Target, endoribonuclease YbeY (residues unprefixed): MEITVNNVQQKVELSFDYEELIKKCVEEVCRREKVPDNCKVGITLMDDEGIRLLNRDFRGIDDPTDVLSFSAMERVEEEPEIFYQNDDEGPLVLGDIVISVETAARQAEEYGHTMERELSFLVVHGMLHLLGYDHEDEISEQKMFSLQRDILNHLGILR

Starting antibody Fv (heavy chain H:, light chain L:, each numbered sequentially): VH: QITLKESGPTLVKPTQTLTLTCTFSGFSASTNIYVISWIRQPPGKALEWLASIWYMGFKNNNPSLKSRLTVTKDTSKNQVVLTMTNMDPVDTATYYCARSPPLGLLGGAFDVWGQGTLVTVSS VL: DIQMTQSPSSLSTSVGDRVTITCRASQGISSNLAWYQQKPGKAPKLLIYAADNLQSGVASRFSGSGSGTDFTFTISSLQPEDVATYFCQQKNNAPLTFGQGTKLEIK

The predicted pose of the binder on its target:
């Protein structure tokens, strides 16, 4: 599993080892969902302005958001087999996750938990979206949130 | 093939404003995602990142130069423009534009560079 | 800001020799490091990205390793065309910063 974390924003200082935290979250999601070990994923940390512009261009919503997922396997809901047996030995690119650290900081304060927990939640949430989960209906929403809580509990990111 | 080329003055007097243009080709500015960055290299010294502009308009810059730098883009011309105010002899350098993908493992790495243009700041 | 320190500042060695250049970040950058080659009078060329990934079209004698703060660039068997300055660049945090370079010569 190849994981890249790029912090391109200059608005919020992260005073903890966010790269190690993000890697642990991604690896646990991949372990539970049985993602092949030769996969690639990118995580980009932006501010509200940066993610707003992406949200506008890709989702038609000119507002900041906490996380965006850009799946290399677009139309996952239309293809029931997310993983595939292919003849290629090349790495599987899952896609990219973009997180607004500004929004994460506000949400951590609003919800009364650490920045580490908020960042971990957003990473897990983005990863599940890359793997084809959604929350458009009640059943899929409960499944996704159950997995997110279970993963965070396993990593010891509680309170 | 992807190419970038810097254009602009090669001699600037102290206190003047430098304007450099990066013209790129080999990818469509309207359908591709990209980051264009300006990076300079004083003679015999290390490279210094100045500023970046993403295809959709997100920008970031070197905080030590923030008040002096403006970066803009013209998507219809496949151009990115750097403006740097109040030039000083210490700003004498070769100025490069470079491209990077915005996301992924290559994100923040410069996979295509222009040839560079030497800008001398002298009285 | 993250400072990048390279060692050695210059190196002279023979064709066929193994070359090792190191780069140290002033704080942890995970694997967010790239290596570049710059020949005299030319623009830099990307060789290695994300610490250990070889860029397309780059000879396999070039490699990178490391994570965190300590990184190594290796040329397994030096060739005459490898005379250049080599430098690292961190892509972990803006401002993006570069090492001062290592000048490689053949003796």
């Amino acid at each position: 599993m190849e994981i890249t974390v790029n912090n391109v924003q200059q608005k919020v200082e992260l005073s903890f080892d966010y790269e190690e935290l993000i890697k642990k979250c991604v690896e646990e999601v991949c372990r539970r969902e049985k993602v092949p070990d030769n996969c690639k994923v990118g995580i980009t940390l932006m501010d509200d302005e940066g993610i707003r512009l992406l949200n506008r261009d890709f989702r038609g919503i000119d507002d900041p958001t906490d996380v965006l997922s850009f799946s290399a396997m677009e139309r996952v809901e239309e293809e029931p087999e997310i993983f595939y047996q292919n003849d290629d030995e090349g790495p599987l690119v899952l896609g990219d996750i973009v997180i607004s650290v500004e929004t994460a900081a506000r949400q951590a304060e609003e919800y009364g938990h650490t920045m580490e927990r908020e960042l971990s939640f957003l990473v897990v949430h983005g990863m599940l979206h890359l793997l084809g989960y959604d929350h458009e209906d009640e059943i899929s929403e409960q499944k996704m949130f159950s997995l997110q809580r279970d993963i965070l509990n396993h990593l010891g990111i509680l309170r | 093939q992807i190419t970038l080329k810097e254009s602009g003055p090669t001699l600037v007097k102290p206190t003047q404003t430098l304007t450099l243009t990066c013209t790129f080709s080999g990818f469509s500015a309207s359908t591709n995602i990209y980051v264009i960055s300006w990076i300079r290299q004083p003679p015999g010294k290390a490279l210094e990142w100045l500023a970046s502009i993403w295809y959709m308009g997100f920008k970031n810059n070197n905080p030590s130069l923030k008040s002096r730098l403006t970066v803009t883009k013209d998507t219809s011309k496949n151009q990115v423009v750097l403006t740097m105010t109040n030039m000083d002899p210490v700003d004498t350098a070769t100025y490069y534009c470079a491209r990077s993908p915005p996301l992924g493992l290559l994100g923040g790495a410069f996979d295509v560079w222009g040839q560079g243009t030497l800008v001398t700041v002298s009285s | 800001d993250i400072q990048m320190t390279q060692s050695p500042s210059s190196l002279s060695t023979s064709v066929g020799d193994r070359v090792t250049i190191t780069c140290r970040a002033s704080q942890g950058i995970s694997s967010n490091l790239a290596w570049y080659q710059q020949k005299p009078g030319k623009a830099p060329k990307l060789l290695i990205y994300a610490a250990d990934n070889l860029q397309s079209g780059v000879a396999s004698r070039f490699s990178g390793s490391g994570s965190g703060t300590d990184f190594t660039f290796t040329i397994s068997s030096l060739q005459p065309e490898d005379v250049a300055t080599y430098f690292c660049q961190q892509k972990n945090n803006a401002p993006l910063t570069f090492g001062q370079g290592t000048k490689l010569e053949i003796k």

All structures and outcomes here are computed, not measured, and real binding may differ.

## Variant 1: H:F58Y

After H:F58Y, the binder is predicted to hold the target more tightly than the starting design does. In CDR-H2, phenylalanine rests against V8, M46 and G50. Tyrosine gives up V8 but reaches D47 and E49, hydrogen bonding to D47. Its hydroxyl probably suits this acidic rim of a hydrophobic patch. This variant becomes the baseline.

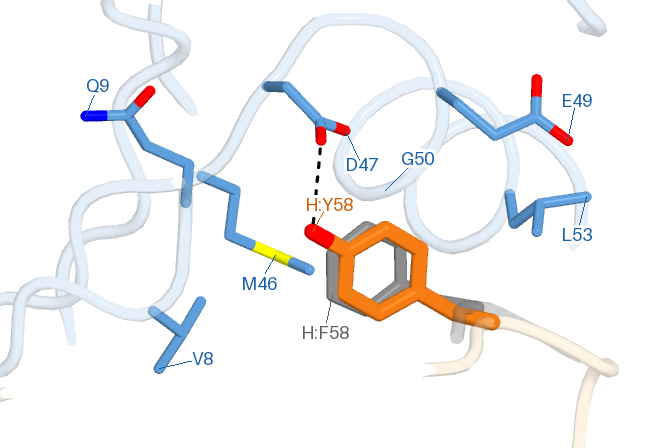
H:F58Y near M46, D47, E49 and G50, with the old side chain gray, the new one orange and target residues blue. Here and below, any dashes link polar atoms that lie close in one sampled model; the discussion ignores those that don't recur across predictions.

## Variant 2: H:Y58F and L:N53R

Relative to the baseline, H:Y58F with L:N53R greatly weakens the predicted association. The edits remove the hydroxyl that bonds to D47 and replace a CDR-L2 asparagine that bonds to E2 and K40. The variant cannot be placed reliably on the target, so its contacts, and each edit's share of the loss, remain uncertain. Neither is kept.

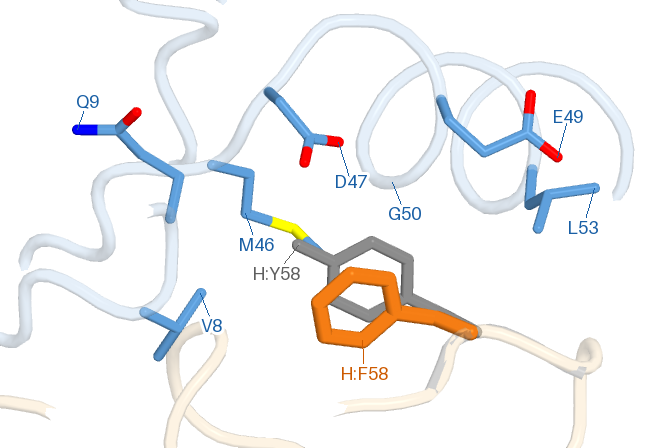
H:Y58F near M46, D47 and G50, with the variant overlaid on the earlier design's pose.

## Variant 3: H:L103G

It would seem that H:L103G leaves predicted affinity far lower. This CDR-H3 leucine nestles among T44, F70, F83, D96 and V98, whereas glycine only grazes D96. The binder shifts, separating H:L105 from K40 and breaking the bond from L:N53 to E2. The leucine appears to anchor the loop, and it stays.

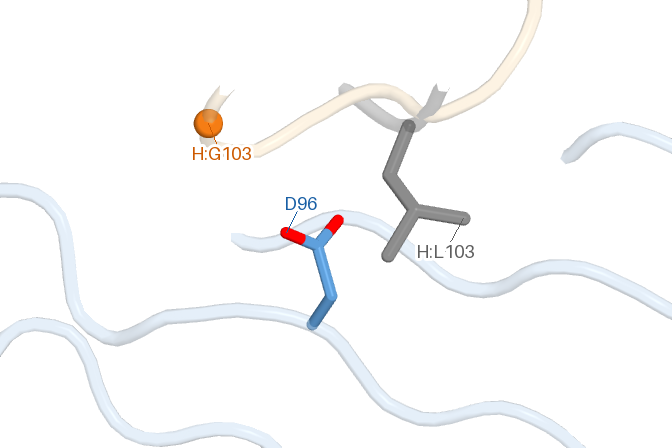
H:L103G beside D96, with the old binder overlaid on the new pose.

## Variant 4: H:L103I and L:D52S

As for the variant with H:L103I and L:D52S, it is expected to bind worse. Isoleucine retains the leucine's partners except V98. In CDR-L2, serine removes a negative charge close to E2 but makes no lasting contact. Any relief from repulsion seems insufficient to offset the altered packing, and both edits are dropped.

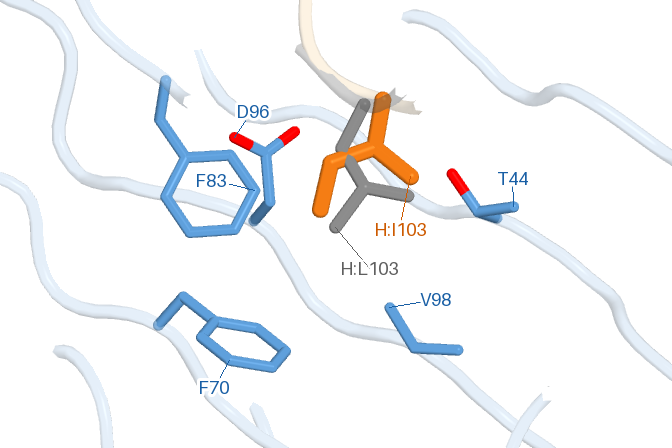
H:L103I among T44, F70, F83, D96 and V98.

## Variant 5: H:L103I

Assessed alone, H:L103I underperforms the baseline in the prediction. Isoleucine touches T44, I82 and D96 but loses F70, F83 and V98. Both isoleucine variants lose V98, suggesting that a side chain branching nearer the backbone fits this site less well despite its equal size. The baseline stands.

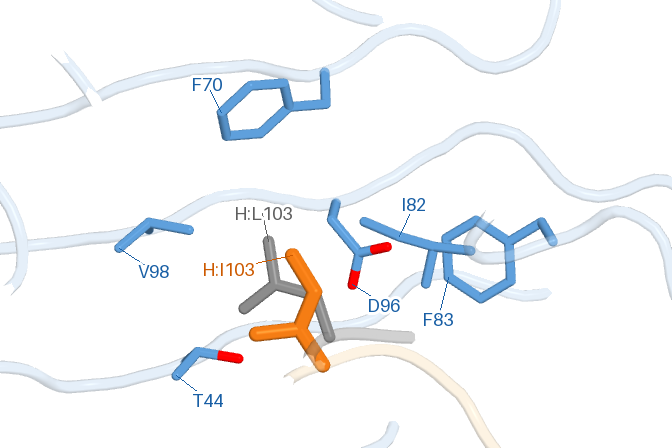
H:L103I among T44, F70, I82, F83, D96 and V98.

## Variant 6: H:P102G

Modelled with the target, the H:P102G variant is seemingly a much stronger binder. Proline lies against F83, while glycine merely brushes T44. The gains appear elsewhere: the H:G107 backbone hydrogen bonds to N6, and H:Y55 settles against L54 and D57. Removing proline's rigid ring may let CDR-H3 adjust so that neighbouring loops seat better. This is the new baseline.

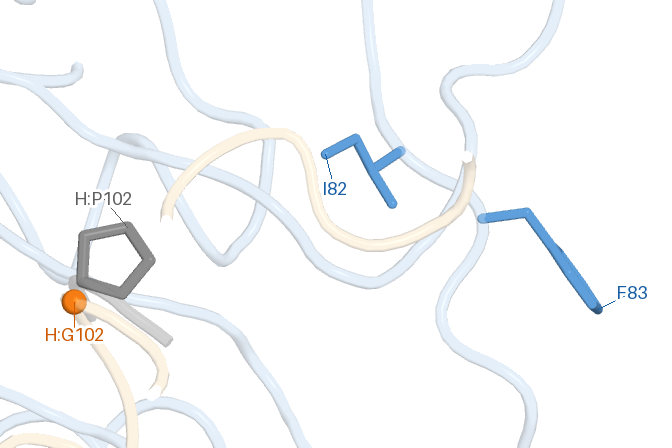
H:P102G beside I82 and F83.

## Variant 7: H:Y55F

After H:Y55F, the binder is predicted to hold on far more loosely than the baseline does. The CDR-H2 tyrosine contacts L54 and hydrogen bonds to D57 on a target helix. Phenylalanine touches L54 and F58 but loses D57. Only the hydroxyl differs, so its bond probably matters greatly. Tyrosine stays.

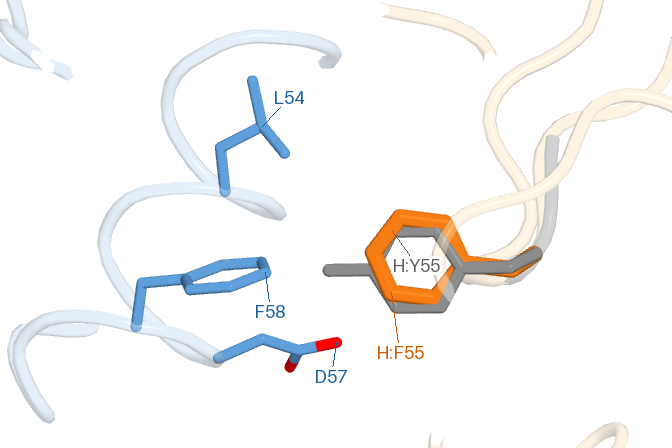
H:Y55F against L54, D57 and F58.

## Variant 8: H:W54Y and H:Y55I

Relative to the baseline, H:W54Y with H:Y55I sharply weakens the computed association. Tryptophan spans V8 and M46, but the smaller tyrosine reaches only M46. Isoleucine loses the hold of H:Y55 on L54 and D57. Contacts also rearrange elsewhere, with H:M56 gaining a backbone bond to R56 and H:Y58 leaving M46. Either edit could contribute, and neither is kept.

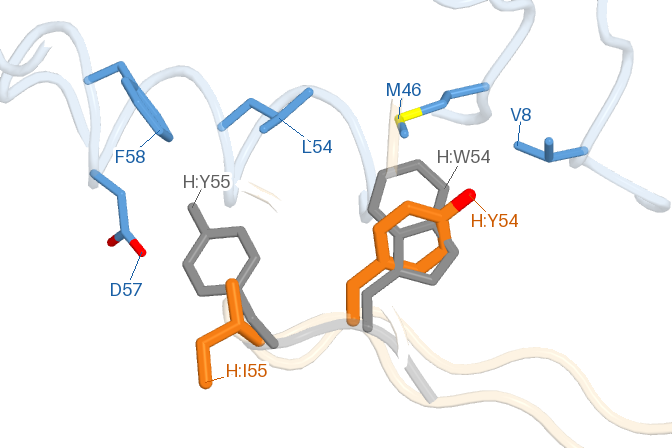
H:W54Y and H:Y55I near V8, M46, L54, D57 and F58.

## Variant 9: L:A94L

It would seem that L:A94L leaves predicted affinity about where it was. In CDR-L3, alanine touches Q10. Leucine adds V8, but H:W54 loses its own contact with V8, so one hydrophobic contact may simply replace another. Alanine stays.

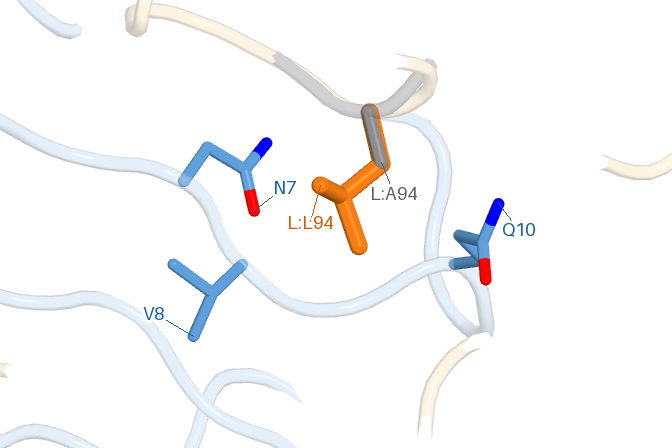
L:A94L beside N7, V8 and Q10.

## Variant 10: H:Y55I and L:G28A

With H:Y55I and L:G28A together, the variant is expected to bind worse. Isoleucine again gives up L54 and D57, and alanine in CDR-L1 loses glycine's faint touch on E19. New hydrogen bonds, from the H:M56 backbone to R56 and from L:S30 to K23, accompany the loss of the one from H:G107 to N6. The missing tyrosine is a plausible cause given variant 7, though these edits are not separated. The baseline stands.

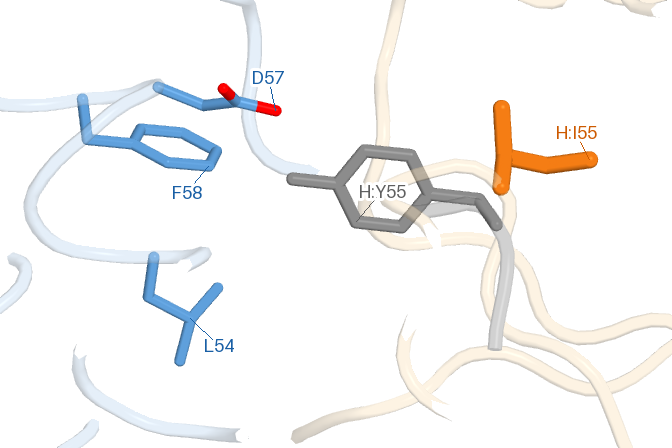
H:Y55I near L54, D57 and F58.

## Variant 11: L:N93Q and L:L96Y

Assessed together, L:N93Q and L:L96Y outperform the baseline in the prediction. The longer glutamine preserves asparagine's hydrogen bond to Y18 and adds contact with N7. Where leucine has no steady partner, tyrosine lies against N6 and hydrogen bonds to it, while H:G107 loses its bond there. CDR-L3 seems to match this polar strand better, though neither edit can be credited alone. Both enter the baseline.

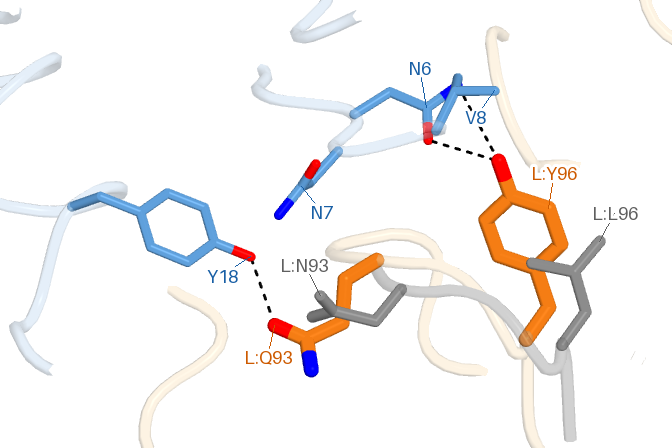
L:N93Q and L:L96Y near N6, N7, V8 and Y18.

## Variant 12: L:N92K

Modelled in the complex, the L:N92K variant seems about as strong a binder as the baseline. The backbone bond to N7 survives. Lysine trades asparagine's hydrogen bond to Y18 for packing against Y18 and a salt bridge to E19. Elsewhere, L:N32 bonds to E19 and H:Y55 leaves L54. Gains and losses may cancel, and the edit is not kept.

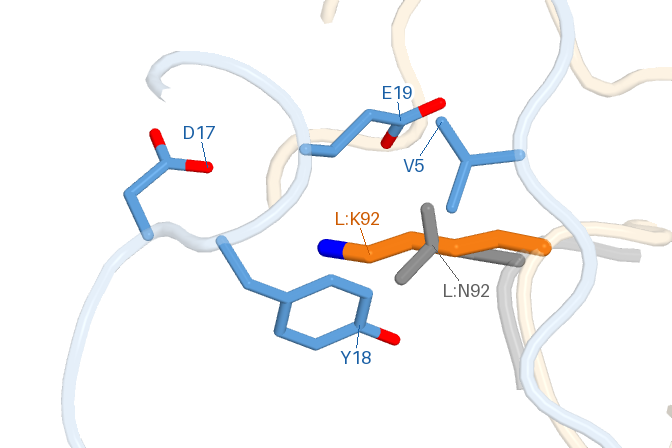
L:N92K near V5, D17, Y18 and E19.

## Variant 13: H:I33L

After H:I33L, the binder is predicted to grip the target more loosely than the baseline does. This CDR-H1 side chain switches from F58 to I82, while H:Y55 loses L54 and H:L105 loses E2 and T4. Moving the branch point apparently disturbs packing beyond the edited site. Isoleucine stays.

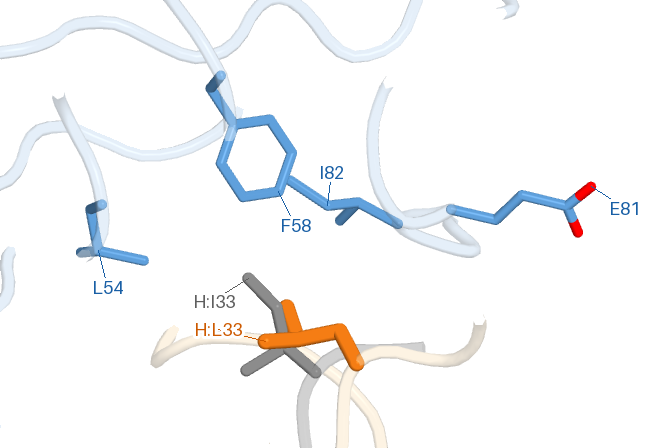
H:I33L near L54, F58, E81 and I82.

## Variant 14: H:N60R

Relative to the baseline, H:N60R greatly weakens the predicted association. Arginine keeps this CDR-H2 position's hydrogen bond to the V8 backbone and adds a salt bridge to D47, but brings positive charge close to K11. The binder shifts, breaking the bonds from H:Y55 to D57 and from H:N61 to Q10. Bulk and repulsion probably outweigh the new contacts, and the edit is dropped.

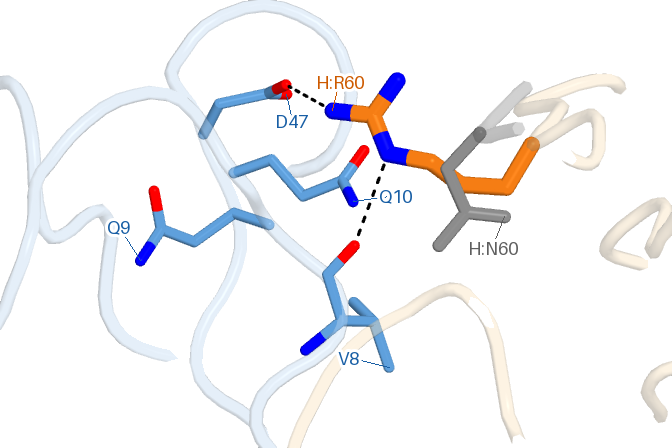
H:N60R near V8, Q9, Q10 and D47.

## Overall best

Variant 11 ranks highest, carrying H:F58Y, H:P102G, L:N93Q and L:L96Y. It is predicted to bind far better than the start, and its interface is modelled with confidence.

Its sequence: VH: QITLKESGPTLVKPTQTLTLTCTFSGFSASTNIYVISWIRQPPGKALEWLASIWYMGYKNNNPSLKSRLTVTKDTSKNQVVLTMTNMDPVDTATYYCARSPGLGLLGGAFDVWGQGTLVTVSS VL: DIQMTQSPSSLSTSVGDRVTITCRASQGISSNLAWYQQKPGKAPKLLIYAADNLQSGVASRFSGSGSGTDFTFTISSLQPEDVATYFCQQKNQAPYTFGQGTKLEIK

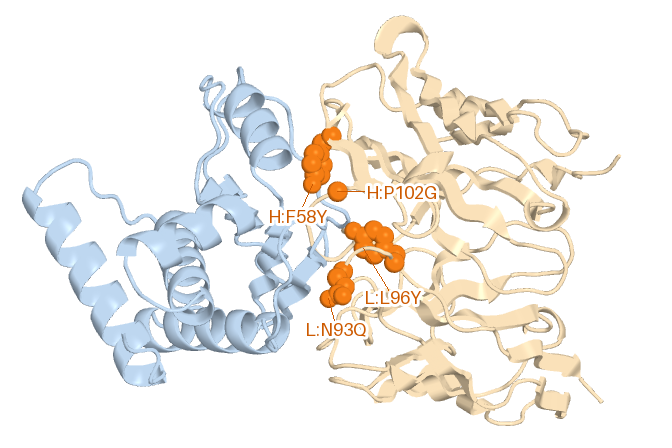
The whole final complex, with the target pale blue, the binder pale orange and side chains that differ from the start as orange spheres.

## What the predictions favor

The predictions favor leucine at H:103, seated among T44, F70, D96 and V98, with glycine rather than proline just before it. In CDR-H2 they favor tyrosines at H:55 and H:58, whose rings pack while their hydroxyls reach D57 and D47. Isoleucine at H:33 and a compact, neutral asparagine at H:60 support this face. H:W54 covers M46, though it is never varied alone.

In CDR-L3, glutamine at L:93 and tyrosine at L:96 are favored as a pair, offering hydrogen bonds to Y18 and N6. L:92 and L:94 bond to N7 through their backbones and tolerate the substitutions tried, without predicted gain.

The predictions argue against glycine or isoleucine at H:103, losing the hydroxyl at H:55, leucine at H:33 and arginine at H:60. An added salt bridge or hydrophobic contact need not help when existing contacts are lost in exchange.